Mutations in a nanobody designed against glucose-6-phosphate isomerase

The target is a bacterial glucose-6-phosphate isomerase: MITVTARKLNEMKKVLMDETVFGPSEIYFVVKNPPQNITILLPNLLGKEFNKTYGHYHKPHYPEKYTLLYGKGAVLMQRLKNENDYFGDISKIKFVKLKLNKEFLIPKGFGHSLVNLGDVPLITKDDWNDKNASHLYEPITTKRGMGYYVVKGENGETEFVENCNYNNLPKLIW

The starting nanobody, numbered sequentially along its chain, is: EVQLVESGGGLVQAGGSLRLSCVASGITVGSSIMAWYRQPPGNERDWVATIYVVITVYADSVKGRFTVSRDNAKNTLYLQMNSLEPEDTATYYCWDVFNRIWGQGTLVTVSS

Predicted starting complex, target first:
């Protein structure tokens, strides 16, 4: 069965760098049709921050494959220092630009968020199936997002701002 | 082979309305990720709208004025443009995201 969900801006404010931003009432959509789900992530900025998905871990830990179909985007992904402590410190964090029509594996143990770096909708497919694991959002919500916020610099460059709700945050790898 | 053919462009006064059509062959519009783009004279193509299943999304510049829709029986994508402004003057293209195919375009000119 095909299921369509939409992420409301008000729901996202819990994980944004600036919770007071204005934008579209719905900022991304997921068409679930396992094993091929489609995400459409709008190109709007949220203040200085690039538009992004909420961010989550898999529980239990389980890998996922993404393929970029259209637009320009990246995966911000982070691994827990203790895989049994979803609310704990981060041991590694990476920002990986996706390549058109290339599969990208998100290894098990990495929480992740999709980021739209362009001025058109970012469209991806993924192989997620709810039968393997569930999405766990609360560790991301509790920390107000991933370990870094991905922002558009004054000259249009991609910049990273540390999320001060994380302790001992490792250096971002990109 | 996939082909997209746009039609319905023309000259219209500011404040007017126009409906564009994109007839598709080689794909099923109802199950495809389809988009409208426009290219103003001397400029790059700009995204206008995207439709997939029940999802419709619009660029900020056209939201509230333009509506994308489809007729599955005719395998045709539509763009209803209301409250047209001179800044909407452009060649309008439909786009098949998966196959990366453009139509030939249809010119819309909005006079003041």

All structures and effects described here are computed predictions, with no experimental confirmation.

Round 1. I33R+V54Y changes the nanobody's I33, in CDR1 against target I123, and V54, in CDR2 against target V4. The calculation strongly disfavors the pair and finds no reliable binding mode. A charge beside a nonpolar strand residue may be costly, as may the larger ring, but their effects are not separated.

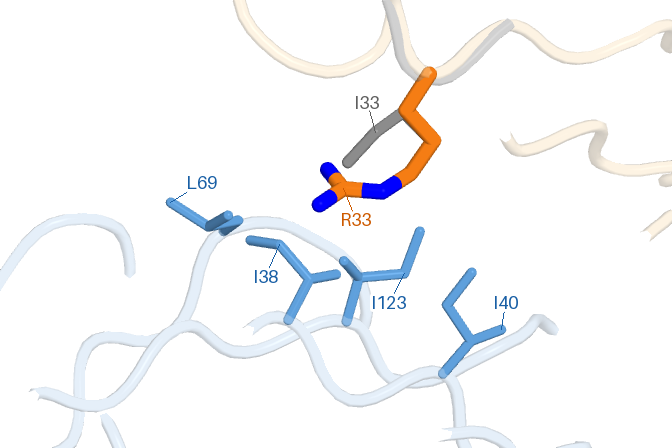
I33R overlaid on the parent pose near target I38, I40, L69 and I123, with the old side chain gray, the new one orange and target residues blue. Each close-up shows one of several predicted models, with close polar atoms joined by dashes; the description keeps to bonds found in a majority of the models.

Round 2. I33T+T50V+I55T+V97E alters all three CDRs. In the parent sequence, I33 touches target I123, T50 grazes target P121, I55 lies against target V4, F29, V31 and I40, and V97 meets target Y70 and I123. The combination is heavily disfavored, and its placement is uncertain. Making three nonpolar contact residues polar or charged probably suits this hydrophobic surface poorly.

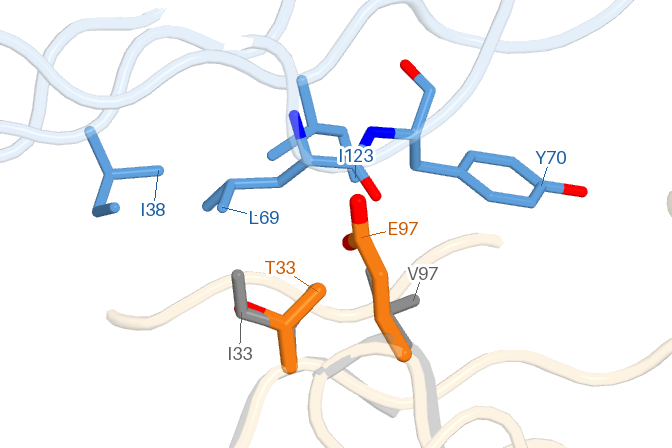
V97E and I33T overlaid on the parent pose, with target I38, L69, Y70 and I123.

Round 3. I55L moves a branch in the CDR2 side chain that contacts target V4, F29, V31 and I40. The calculation disfavors it. Leucine keeps all these partners except target V4, while binder Y52 loses target I40 and binder V54 loses target V4. The shape of isoleucine appears to help seat the surrounding loop.

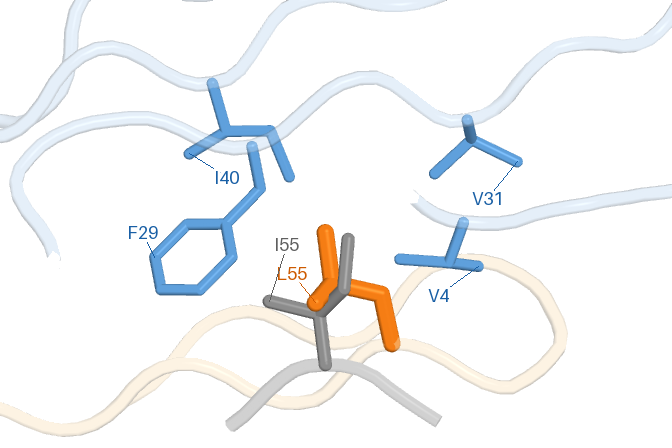
I55L with target V4, F29, V31 and I40.

Round 4. T50P+Y52I replaces two CDR2 residues: T50, at the edge of target P121, and Y52, which rests on target V31, I38 and I40. The variant is strongly disfavored. No dependable complex emerges; proline could distort the backbone, and isoleucine may cover less of the target strands than the ring does.

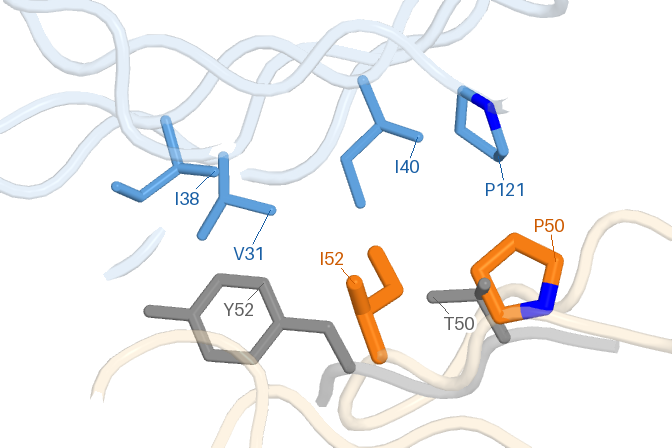
Y52I and T50P overlaid on the parent pose, with target V31, I38, I40 and P121.

Round 5. Y52N+V54Y+I55F+V97I changes the CDR2 residues covering target V4, F29, V31, I38 and I40, along with the CDR3 contact to target Y70 and I123. The calculation disfavors the set by a wide margin. Without a trustworthy structure, lost packing at position 52 cannot be distinguished from crowding by the larger residues.

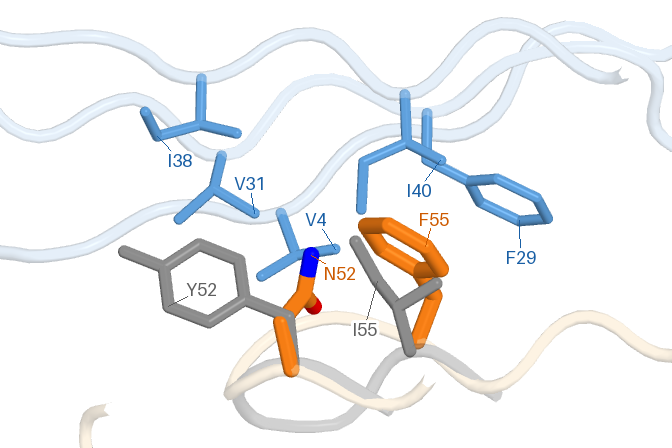
I55F and Y52N overlaid on the parent pose, with target V4, F29, V31, I38 and I40.

Round 6. V57F+V97M enlarges two valines, one in CDR2 against target F29 and L42, the other in CDR3 against target Y70 and I123. The result is strongly disfavored, with no well-defined pose. One or both sites may lack room for a much larger side chain.

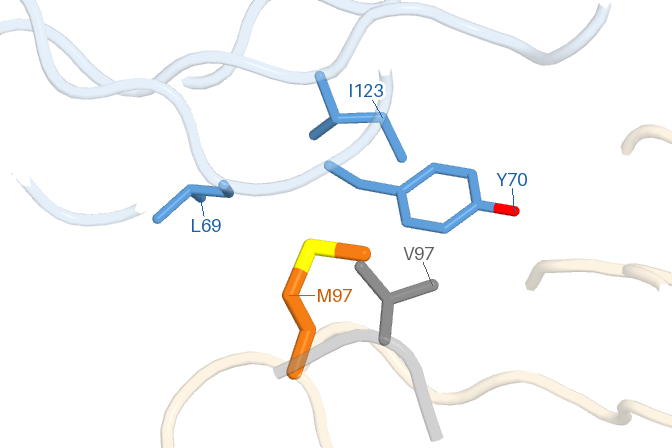
V97M with target L69, Y70 and I123.

Round 7. V97Y+R100S acts on CDR3, where V97 touches target Y70 and I123 and R100 lies along target L100. The pair is disfavored, and its contacts cannot be assigned reliably. The bulk of tyrosine or the loss of arginine's long side chain could be responsible.

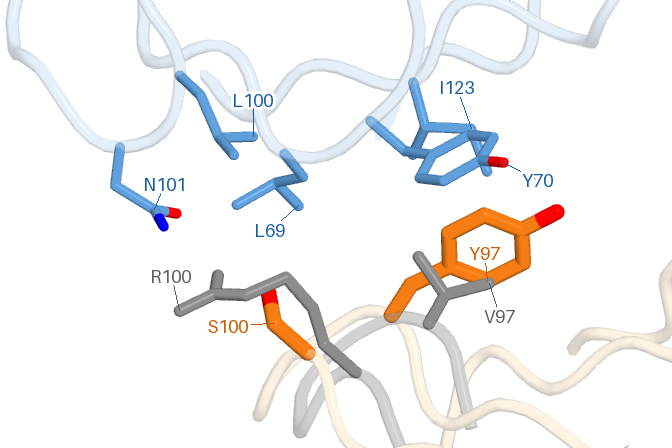
V97Y and R100S with target L69, Y70, L100, N101 and I123.

Round 8. Y52H exchanges the CDR2 ring that sits on target V31, I38 and I40. This mutation alone is strongly disfavored and leaves the docking uncertain. Histidine is smaller and more polar than tyrosine, and probably matches these aliphatic residues less well.

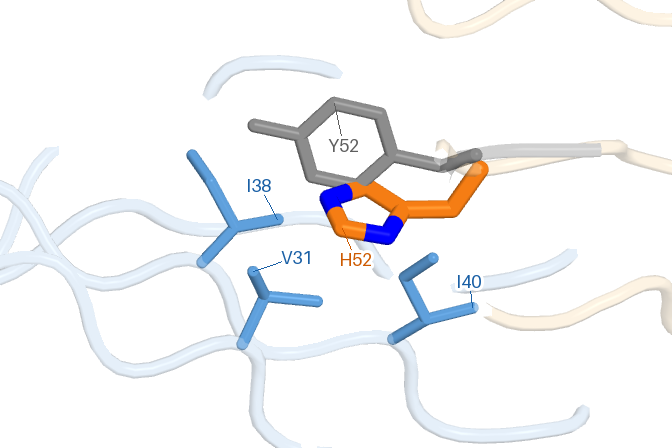
Y52H overlaid on the parent pose, with target V31, I38 and I40.

Round 9. F98L changes a CDR3 residue that has no consistent contact with the target. The calculation strongly favors it, and the variant becomes the parent sequence. L98 now packs against target L69, although binder I55 loses target V31 and binder V97 loses target I123. Leucine seems to fit beside target L69 better than an aromatic ring, perhaps with a small shift of the interface.

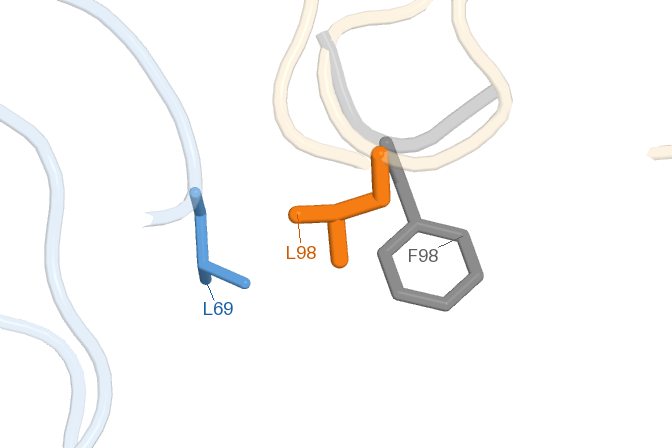
F98L with target L69.

Round 10. T56K places a lysine at a CDR2 position with no stable target partner. It is heavily disfavored relative to the new parent sequence. Lysine also makes no lasting contact, so the contacts do not explain the result.

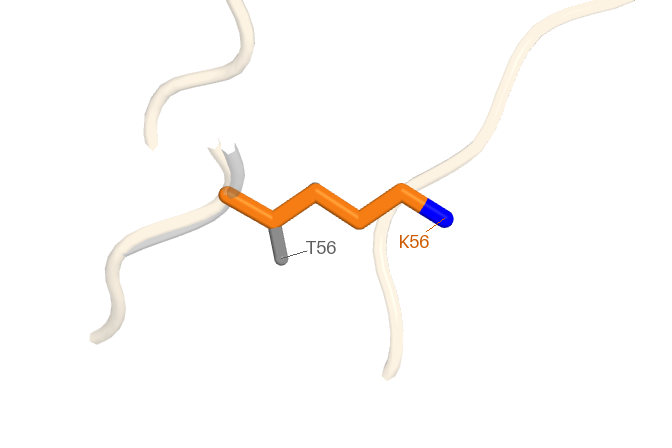
T56K, with no target residue near enough to draw.

Round 11. Y52F removes the hydroxyl from the ring lying on target V31, I38 and I40. The calculation strongly disfavors the change and cannot place the nanobody with confidence. An aromatic ring alone appears insufficient, although the parent shows no hydrogen bond from this hydroxyl to the target that would explain why.

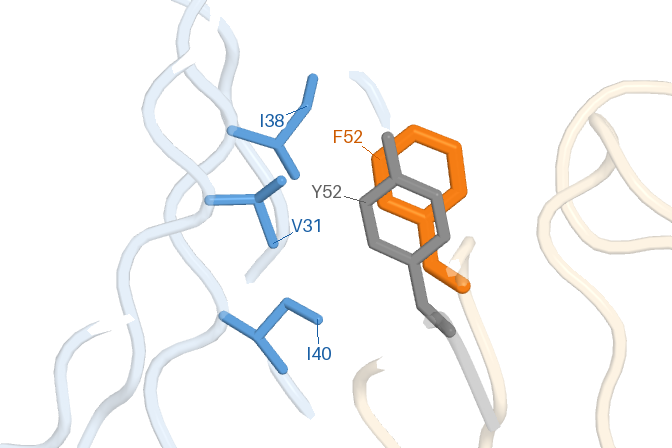
Y52F with target V31, I38 and I40.

Round 12. L98Y substitutes tyrosine for the CDR3 leucine that touches target L69. The mutation is disfavored by a large margin. Tyrosine still reaches target L69, so contact alone is not enough. Together with the earlier phenylalanine, this suggests that the site prefers a smaller, aliphatic side chain.

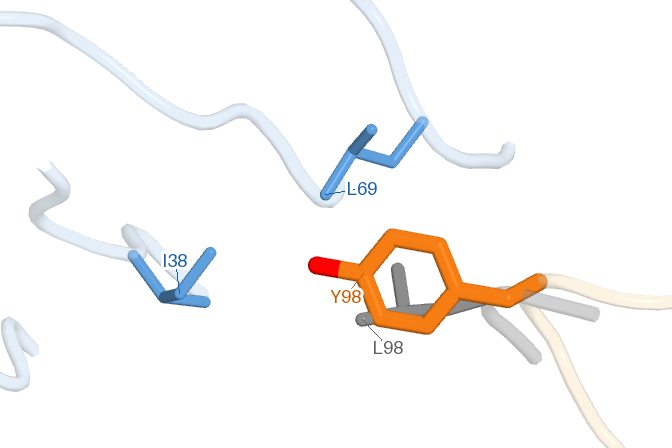
L98Y with target I38 and L69.

Round 13. S32N+T56K combines a CDR1 and a CDR2 position, neither in steady contact with the target. The pair is strongly disfavored. Neither new residue gains a partner, leaving the cause unclear. T56K alone behaves similarly in this parent sequence, so little can be concluded about S32N.

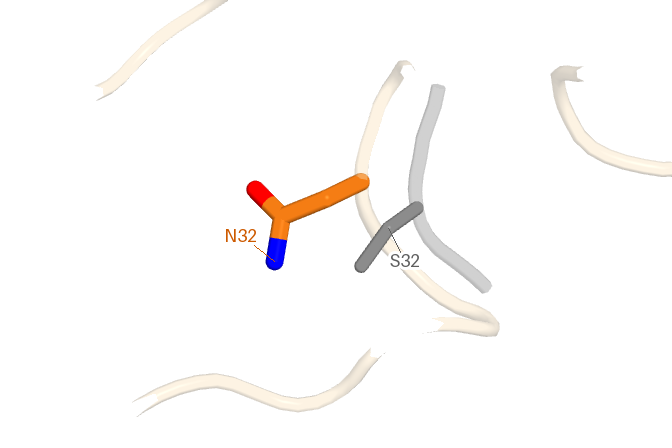
S32N, with no target residue near enough to draw.

Round 14. Y52K+V57F replaces the CDR2 tyrosine over target V31, I38 and I40 and the valine beside target F29 and L42. The calculation heavily disfavors this variant and yields no credible pose. Lysine would bring a charge onto a nonpolar patch, and phenylalanine may be too large, though V57F is not tested alone.

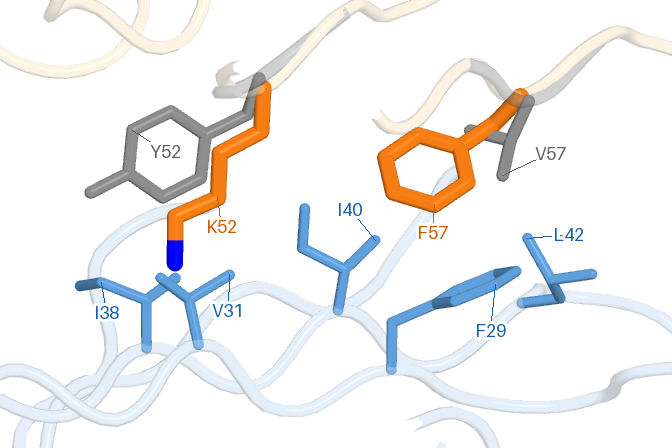
V57F and Y52K overlaid on the parent pose, with target F29, V31, I38, I40 and L42.

Round 15. V53I+V54T changes neighbors in CDR2: V53 only brushes target V4 and V31, while V54 rests on target V4. The pair is favored, and both mutations join F98L in the parent sequence. I53 settles against target V31, whereas T54 retains only a marginal contact with target V4. The longer reach of isoleucine may outweigh that loss, but neither mutation is isolated.

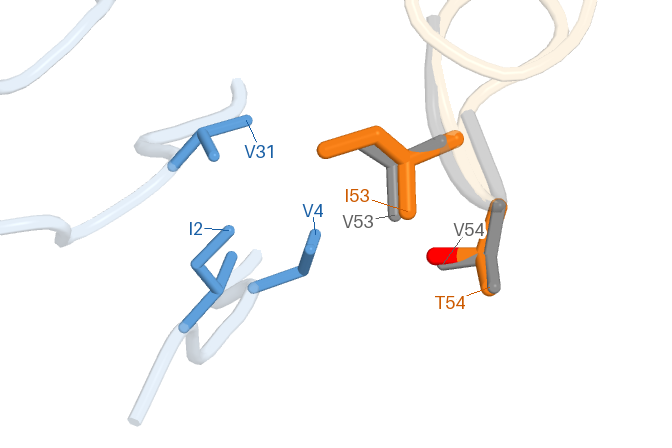
V53I and V54T with target I2, V4 and V31.

Round 16. I55N puts an amide in place of the CDR2 isoleucine that now contacts target V4, F29 and I40. The calculation strongly disfavors it, and the binding mode is unresolved. A polar group probably gives up its contact with water here without finding hydrogen-bond partners among these side chains.

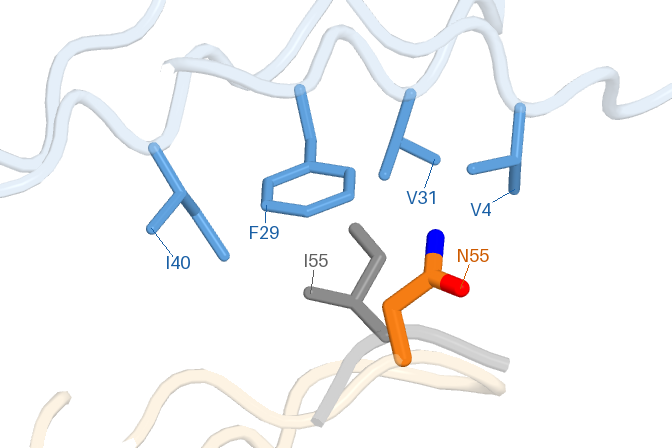
I55N overlaid on the parent pose, with target V4, F29, V31 and I40.

Round 17. S31T+T56K+V57I+W95I spans the three CDRs. S31 and T56 lack stable partners, V57 touches target F29 and L42, and W95 lies against target Y70. The calculation favors the set, and all four mutations are kept. I57 retains valine's contacts and adds target P121, while framework Y37 regains a contact with target V120. T31, K56 and I95 make no persistent target contact. Fuller packing at position 57 is a plausible contributor, but the credit cannot be assigned. The contacts do not reveal why T56K, disfavored earlier, is tolerated in this setting.

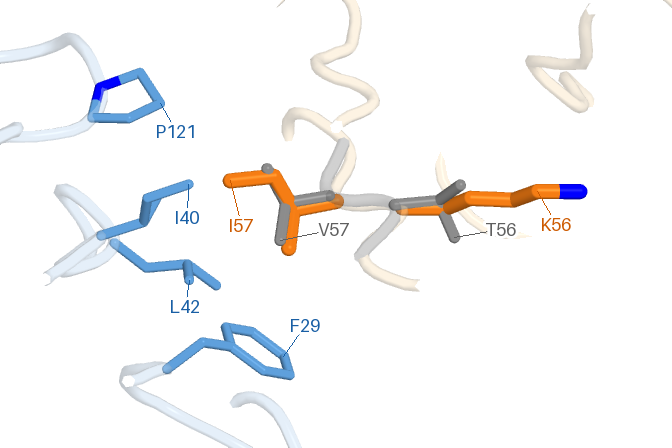
V57I and T56K with target F29, I40, L42 and P121.

The best design carries S31T+V53I+V54T+T56K+V57I+W95I+F98L, has a confidently predicted interface and is strongly favored over the start: EVQLVESGGGLVQAGGSLRLSCVASGITVGTSIMAWYRQPPGNERDWVATIYITIKIYADSVKGRFTVSRDNAKNTLYLQMNSLEPEDTATYYCIDVLNRIWGQGTLVTVSS

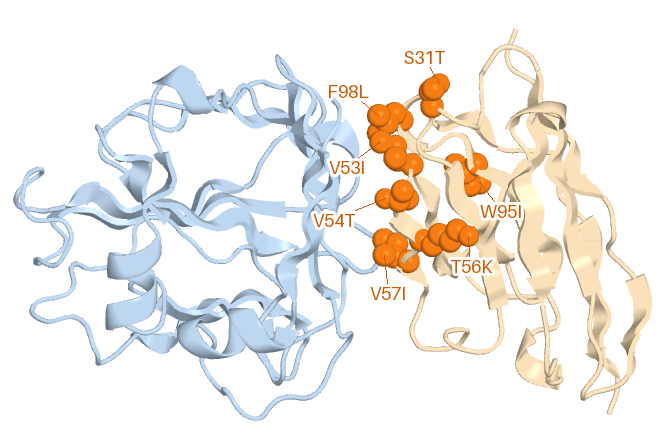
The whole final complex, with the target pale blue, the binder pale orange and side chains that differ from the start as orange spheres.

For this target, the predictions favor closely fitted nonpolar side chains over its hydrophobic strands and adjoining loops. In CDR2, that means tyrosine at 52 on target V31, I38 and I40, and isoleucine at 55 on target V4 and F29. Isoleucines at 53, on target V31, and at 57, on target F29, L42 and P121, extend the patch, though each is supported only in combination. In CDR3, leucine at 98 against target L69 is the clearest single predicted gain.

Retained residues complete the modelled interface. I33 meets target I123, V97 meets target Y70, and R100 lies on target L100 while hydrogen bonding to the backbone of target L69. In the framework, Y37 hydrogen bonds to target Y70 and touches target V120, and W47 covers target P43, V120 and P121; neither is tested by mutation.

The predictions argue against replacing binder Y52, even with phenylalanine, against leucine or polar residues at 55, and against aromatic rings at 98. With less certainty, since the evidence comes from combined mutations, they also disfavor charges at 33 and 97 and bulky residues at 54, 57 and 97. Side-chain shape appears to matter alongside hydrophobicity, as even conservative exchanges can shift the predicted binding considerably.